Client: A strand phenylalanine sits in the site I want to cover on a DUF3224 domain-containing protein from Streptomycetaceae.

The target sequence is: MATRATGTYTTKSWNENPYHKEEGSATLTRASVENVFTGDFDGQGILEYLMVYGADGSATYVGLQRFEGAIGDRKGTFVARIEGTFTSAAAETWTIVEGSATDGLAGLSGTGSVKSVDATTAEYTVDYTL

My starting minibinder is: QQSSKYPGIPWPSLQLLKEDLREAGRTLKKDPTDKNRDRFLRVRRAYRKRKRLLKEEFPDFDYDDDDDDDQ

Backbone model:
């Protein structure tokens, strides 16, 4: 039943700004990010992260990414909810937001994982049903 | 407000600590108490540790580290 999509994405832009910064407290930031997908996903993503930085510079974060493009022959959009950590490298899990997918992707459901390859490139693996 | 010059996760993490280290240094210079010295040393240790970790994970990233060893 589940189909596995794999590939990479590269970060095209990353604009991050703190919205709370106070000595003795975690720093909270918001990042607006654009990603370009290749592999089984072929398209672009726009992503907003909310980051929590610890004193050592590691982070825990959440995000929402809207993908627009193709999965194989099916074209459309979907939104993924993201949870992640950044210790020495980024690791994320994705959950496709129920009911968010459009057009050829309508009904898309699934989960995925991401690991960073380098500072701007990450590998994704998404198990989905349609 | 802060924007990254380089897209990607390593830069904002390290830049935030570098800014904290600069601020702690200015505070210590203006008010050289044991508390401010301890804070400066703690932040410097965190920055140096973070930089080493990121260099191991992302060795090809430009860390702009022609600096001395952070007086």
């Amino acid at each position: 039943m589940a189909t596995r999509a794999t590939g990479t994405y590269t970060t095209k832009s990353w604009n991050e700004n703190p919205y709370h910064k106070e000595e003795g407290s975690a720093t909270l930031t918001r990042a607006s990010v654009e990603n370009v997908f290749t592999g089984d996903f072929d398209g672009q993503g726009i992503l907003e992260y909310l980051m929590v930085y610890g004193a050592d510079g590691s982070a825990t974060y959440v995000g929402l990414q809207r993908f627009e493009g193709a999965i194989g022959d099916r074209k459309g959009t979907f939104v993924a909810r993201i949870e992640g950590t950044f210790t020495s490298a980024a690791a994320e899990t994705w959950t496709i937001v129920e009911g968010s997918a459009t057009d050829g992707l309508a009904g898309l459901s699934g989960t995925g994982s991401v690991k960073s390859v380098d500072a701007t490139t990450a590998e994704y693996t998404v198990d989905y049903t349609l | 407000q802060q924007s990254s010059k380089y897209p990607g996760i390593p830069w904002p993490s390290l830049q935030l600590l570098k800014e904290d280290l600069r601020e702690a240094g200015r505070t210590l210079k203006k008010d050289p108490t044991d508390k401010n010295r301890d804070r400066f040393l703690r932040v410097r240790r965190a920055y140096r540790k973070r930089k080493r970790l990121l260099k191991e994970e992302f060795p090809d990233f430009d860390y702009d580290d022609d600096d001395d060893d952070d007086q």

How do they meet?

Consultant: That phenylalanine is target F86, touched by binder I9 and S13 from helix 1 and L54 from helix 2. Elsewhere, binder D20 and R39 form salt bridges with target K21 and E23. All structures here are predicted, and every outcome is computed from them rather than measured. Each candidate is compared with its parent, the best design so far.

Client: Tell me what L17->I/R39->N does to affinity for the target.

Consultant: It lowers predicted affinity. In the parent, L17 rests against target G57 and R39 pairs with target E23. The candidate has no reliable pose. Neutral asparagine cannot keep that salt bridge, though the branched isoleucine may also contribute.

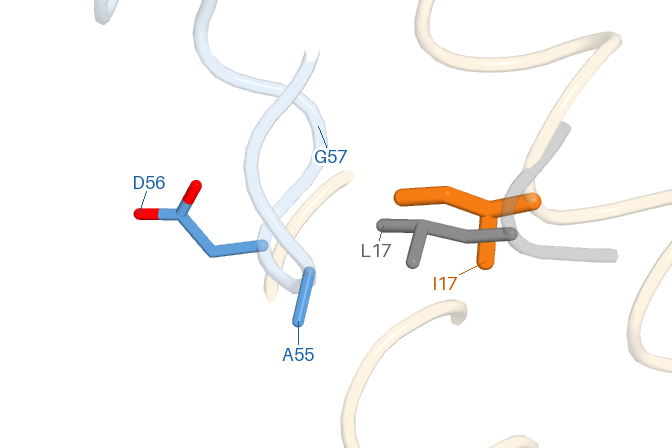
L17->I is shown with the old side chain gray, the new one orange, and target A55, D56 and G57 blue. Here and below, any dashes link polar atoms that lie close in one sampled model; only those that persist from model to model count as bonds in the text.

Client: Is G8->Y/S13->D expected to enhance or reduce affinity?

Consultant: It is expected to reduce it greatly. Binder loop residue G8 only grazes target W14 and A119, while binder S13 hydrogen-bonds to the target G57 backbone and touches F86. No dependable pose emerges. Aspartate may be unable to replace the hydroxyl as a donor, or tyrosine may crowd the loop.

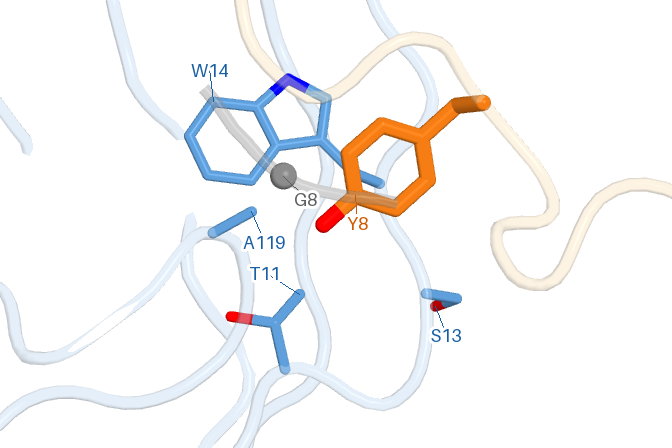
G8->Y is laid onto the parent's pose near target T11, S13, W14 and A119.

Client: Is R50->M/F61->Y an upgrade over the parent for binding?

Consultant: No, it's a predicted downgrade. R50, on helix 2, hydrogen-bonds to the backbone of target D56 and T87. Methionine lies against target G57 and F86 but loses those bonds, the likelier cost, since binder Y61 keeps the contact with target A119.

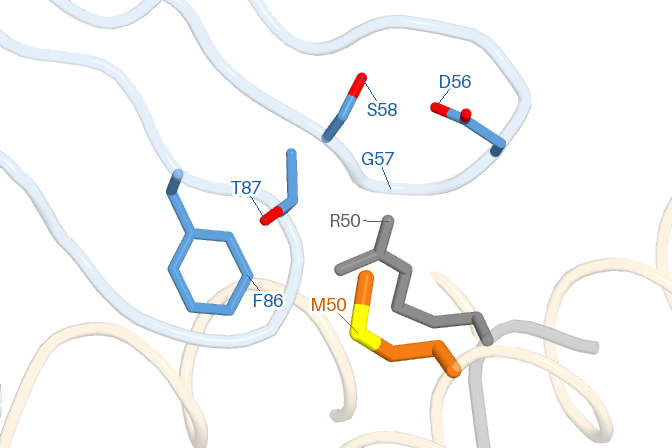
R50->M is shown with target D56, G57, F86 and T87.

Client: Does L54->F/E57->F bind less or more avidly than the parent?

Consultant: Far less avidly, by prediction. On the parent's helix 2, L54 meets target F86 and E57 lies against target S88 and A89. Two aromatic rings may be too bulky here, but without a trustworthy pose that is an inference.

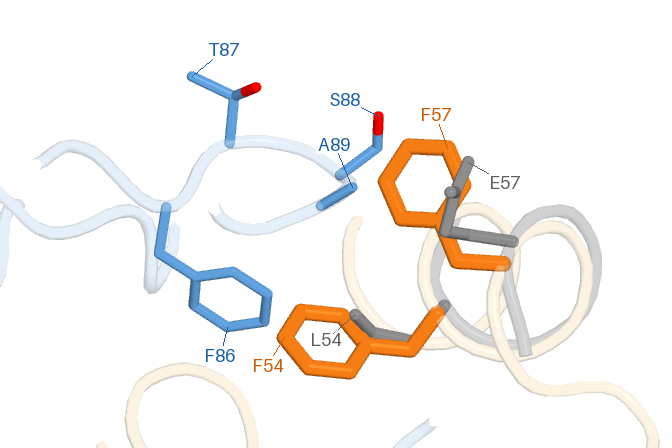
L54->F/E57->F is laid onto the parent's pose beside target F86, T87, S88 and A89.

Client: Describe the change in predicted affinity from Q2->N/R50->K.

Consultant: Predicted affinity falls sharply, and the binder's placement becomes uncertain. Binder Q2 only brushes target N15, E16 and N17, so I suspect position 50. Lysine keeps the charge but lacks arginine's broad guanidinium group, which can donate hydrogen bonds in several directions.

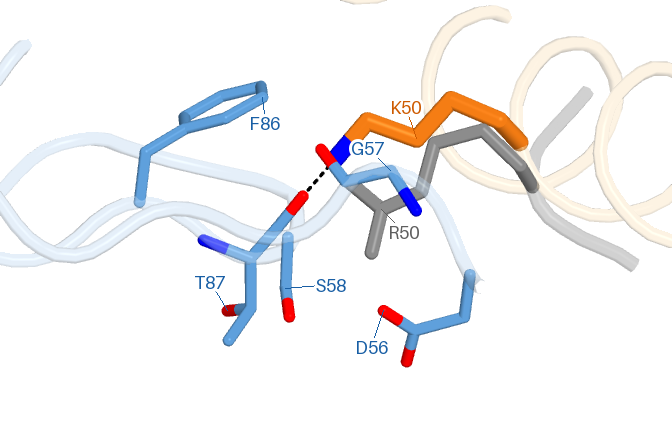
R50->K is shown with target D56, G57, S58 and T87.

Client: Could R39->H/R50->T boost avidity for the target?

Consultant: No, binding is predicted to drop steeply, with no reliable pose. Two helix 2 arginines go at once. Mostly neutral histidine is probably a poor partner for target E23, and threonine seems too short to span the backbone of target D56 and T87.

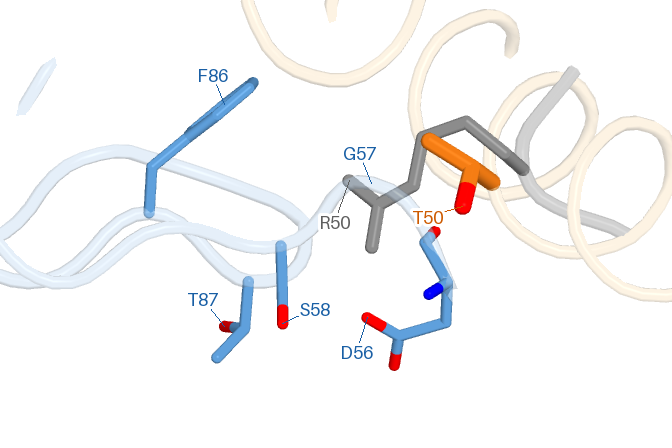
R50->T is laid onto the parent's pose near target D56, G57 and T87.

Client: Tell me what S3->N/R50->M does to affinity.

Consultant: It lowers predicted affinity. S3, in the binder's opening loop, hardly reaches target N15. The new contacts are uncertain, but methionine cannot make R50's hydrogen bonds, which again offers a plausible reason.

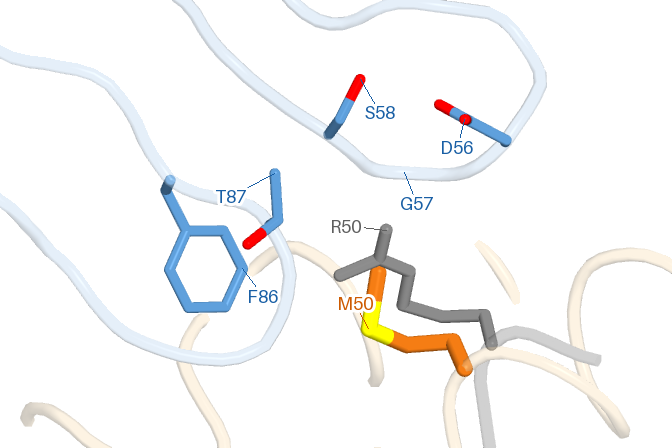
R50->M is shown beside target D56, S58, F86 and T87.

Client: Is W11->Y/E56->A expected to enhance or reduce affinity?

Consultant: It is expected to enhance it, and this candidate becomes the parent. Neither position 11 on helix 1 nor 56 on helix 2 touches the target consistently, before or after. Binder I9 gains contact with target A119, while binder P12 loses target E16. These contacts don't clearly explain the gain.

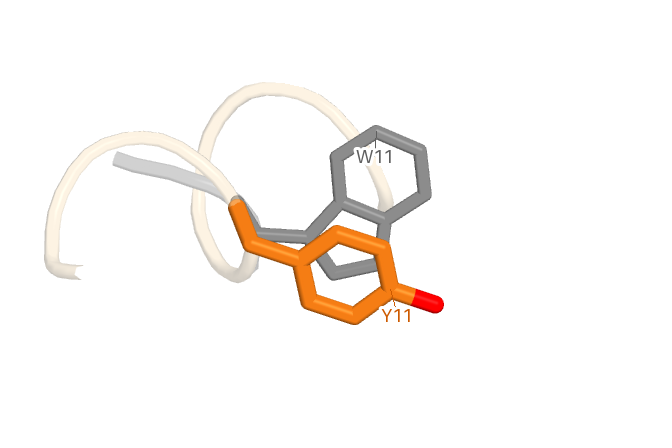
W11->Y is shown with no target residue close enough to draw.

Client: Is Y11->W/K35->E an upgrade over this parent?

Consultant: No, it's a large predicted downgrade. Neither position has a steady target contact in either design, although binder Y6 loses target T120. Restoring tryptophan may undo the earlier benefit, or the charge reversal on helix 2 may hurt; the contacts leave the cause open.

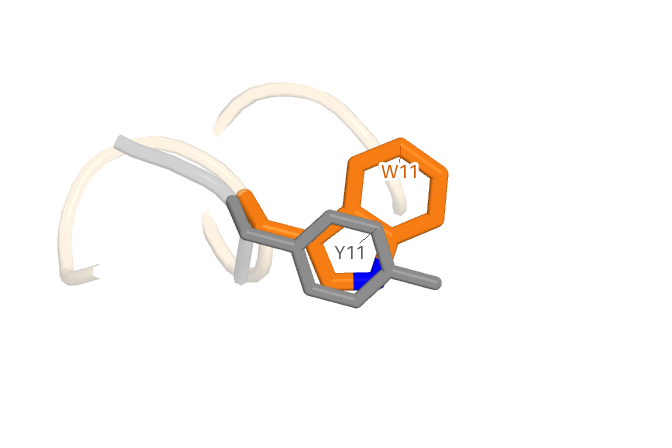
Y11->W is shown with no target residue within drawing range.

Client: Does A46->Y/R50->W bind less or more avidly?

Consultant: Far less avidly in the predictions, with no settled pose. Binder A46 sits at the edge of target A55 and D56, one helical turn from R50. Two large rings may crowd that target loop, and tryptophan is unlikely to reproduce arginine's bonds.

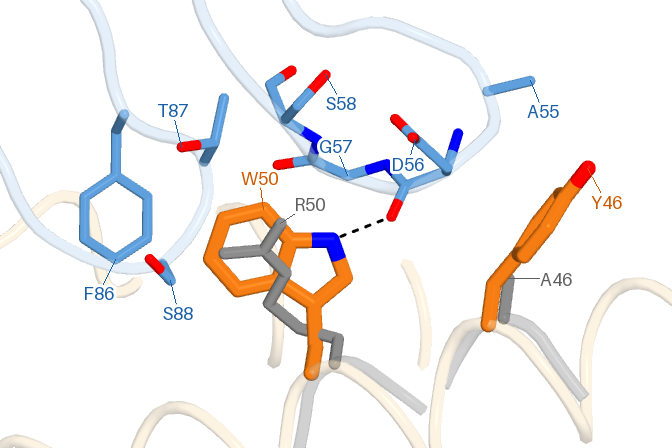
A46->Y/R50->W is shown with target A55, D56, G57, F86 and T87.

Client: Describe the change in predicted affinity from D20->W/R50->K/E57->M.

Consultant: Predicted affinity falls a long way. The substitutions remove D20's charge opposite target K21, replace the arginine bonded to the target backbone, and alter the side chain against target S88 and A89. With no credible pose, I can't divide the blame.

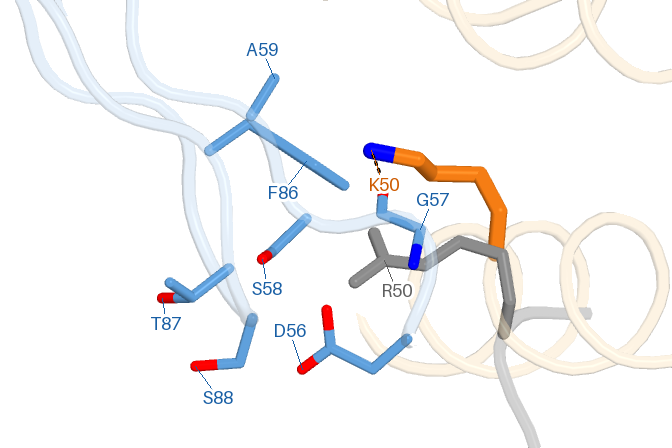
R50->K is shown among target D56, G57, S58, T87 and S88.

Client: Could L16->Q/E57->D boost avidity?

Consultant: No, much weaker binding is expected, and the pose is unresolved. L16, on helix 1, leans on target Y53, whose ring probably suits leucine better than polar glutamine. Aspartate keeps the charge at binder position 57 but may fall short of target S88 and A89.

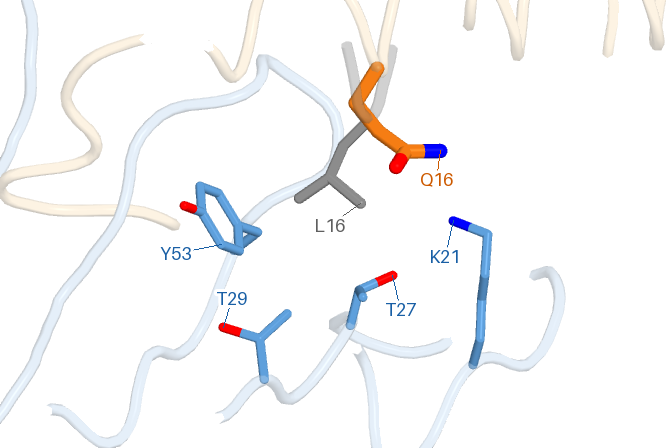
L16->Q is laid onto the parent's pose near target K21, T27, T29 and Y53.

Client: Tell me what S3->N/R50->M does to affinity in the current parent.

Consultant: It lowers predicted affinity here too. Binder N3 grazes target W14 and N15, while M50 trades arginine's hydrogen bonds for contact with target G57 and F86. Binder I9 gains target W14 and Y61, but binder Y6 loses target T11, S13 and W14. The new packing apparently fails to cover the losses.

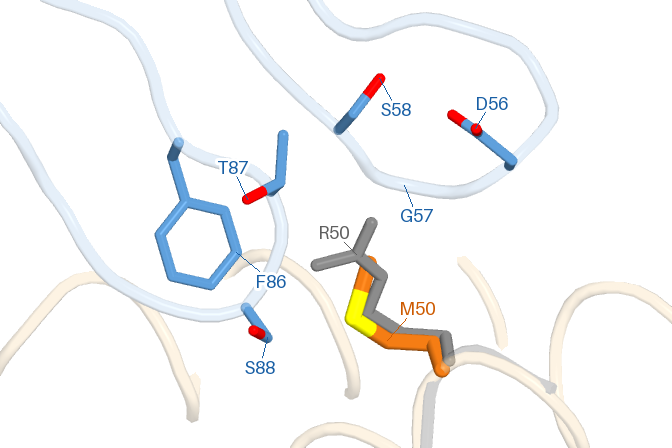
R50->M is shown with target D56, G57, F86, T87 and S88.

Client: Is R39->F/F58->M expected to enhance or reduce affinity?

Consultant: It is expected to reduce it greatly. In the parent, R39 pairs with target E23, and F58, in the loop after helix 2, covers target A89, S116, D118 and A119. Phenylalanine cannot form the salt bridge, and flexible methionine may fill that patch less well than a flat ring. The candidate's placement is too uncertain to separate the two.

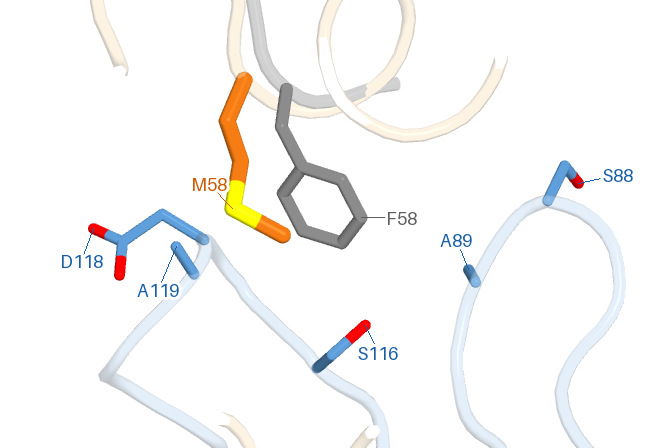
F58->M is shown with target A89, S116, D118 and A119.

Client: Is I9->V/R39->Y an upgrade over the parent?

Consultant: No, it's a large predicted downgrade, without a dependable pose. Binder I9 lies against target F86 and A119 and shares a backbone hydrogen bond with A119. Valine could keep that bond but has one carbon fewer for packing, while tyrosine removes the positive charge facing target E23. Either loss could matter.

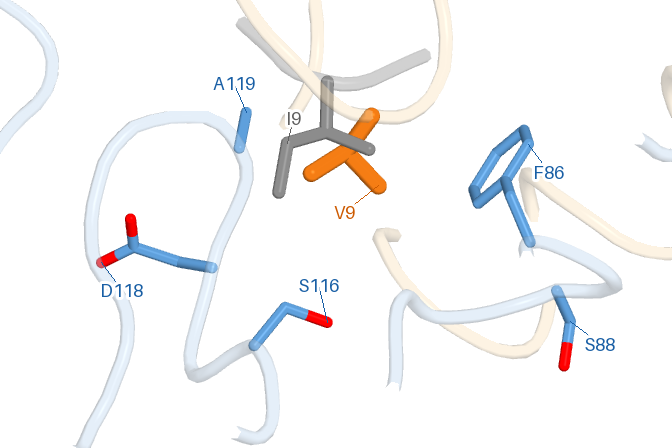
I9->V is shown near target F86, S116, D118 and A119.

Client: Does S3->N/P12->A/D20->N bind less or more avidly than the parent?

Consultant: More avidly, by prediction, so all three substitutions carry forward. The backbone of binder N3 gains a hydrogen bond with target N15, A12 keeps proline's contact with target W14, and N20 hydrogen-bonds to target K21 in place of the salt bridge. The pose shifts, with binder P7 settling on target T11, K12 and S13 as binder Y6 leaves that strand. Alanine may steady helix 1 better than proline, but no substitution is tested alone.

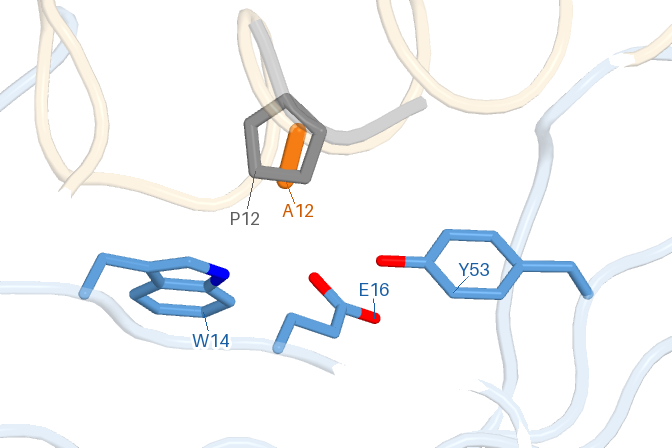
P12->A is shown with target W14, E16 and Y53.

Client: Describe the change in predicted affinity from P10->A/F61->I.

Consultant: Predicted affinity rises, and this candidate becomes the parent. Both positions keep their partners: A10, on helix 1, touches target F86, and I61, in the binder's closing loop, touches target A119. Binder F58 gains contact with target S116, and binder D60 comes against target D118, despite their like charges. The smaller side chains may let the binder settle closer, though neither can take the credit alone.

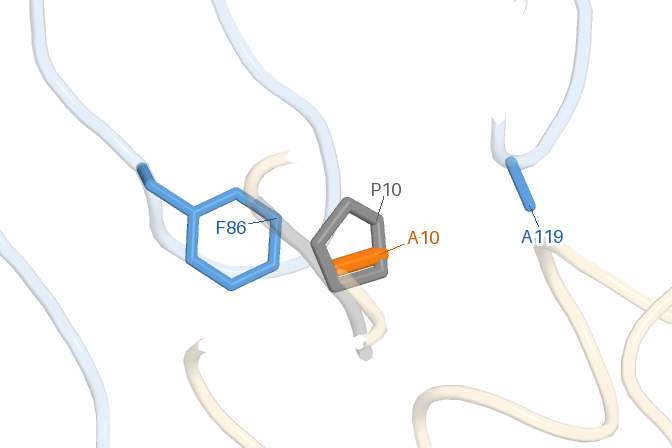
P10->A is shown with target F86 and A119.

Client: Could Y6->H/R42->K/L53->K boost avidity?

Consultant: No, predicted binding stays about level, so the parent is kept. Binder H6 brushes target A119 and T120 as tyrosine does, and K53 keeps leucine's contact with target S88. On the same helix as K53, K42 loses arginine's salt bridge with target E23. Meanwhile, binder N3 gains packing and a backbone hydrogen bond with target W14, and binder P7 reaches target T120. The gains and the loss may cancel.

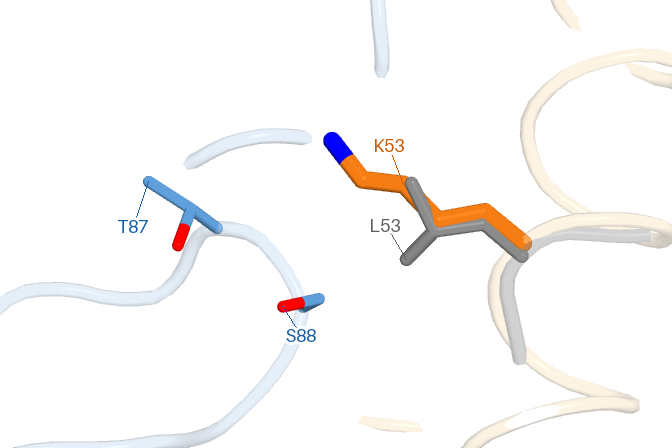
L53->K is shown beside target T87 and S88.

Client: Which design is best overall?

Consultant: It is the one carrying S3->N/P10->A/W11->Y/P12->A/D20->N/E56->A/F61->I. It is predicted to bind far better than the starting design, and its interface is modelled with confidence.

Its sequence is: QQNSKYPGIAYASLQLLKENLREAGRTLKKDPTDKNRDRFLRVRRAYRKRKRLLKAEFPDIDYDDDDDDDQ

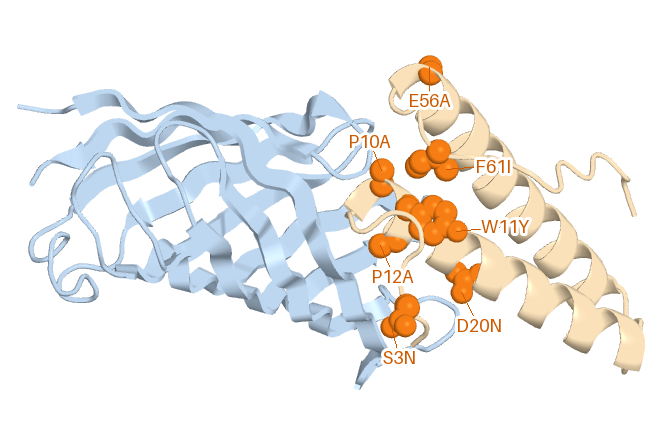
The whole final complex is shown with the target pale blue, the binder pale orange, and side chains that differ from the start as orange spheres.

Client: What does this target want from a binder?

Consultant: The predictions favor nonpolar side chains along helix 1, facing the target's aromatic surface. Binder I9 meets target W14, M51, Y61 and F86, and binder L16 meets target T27 and Y53. Alanine suits binder positions 10 and 12, serine at 13 supplies a hydrogen bond to the target G57 backbone, and neutral asparagine at 20 is an acceptable partner for target K21, which also pairs with binder E23.

On helix 2, they favor arginine at 50, bonded to the backbone of target D56 and T87, and arginine at 39, paired with target E23. Every candidate replacing either one fares worse, even with lysine at 50, although each carries another substitution too. Beyond the helix, they favor keeping aromatic F58 and a nonpolar residue at 61 against the patch around target A119.

They disfavor added bulky rings along the contact face of helix 2, and candidates that shorten I9, put an acid at 13 or make position 16 polar. Because the substitutions come in groups, these are leads about individual positions rather than separately established effects.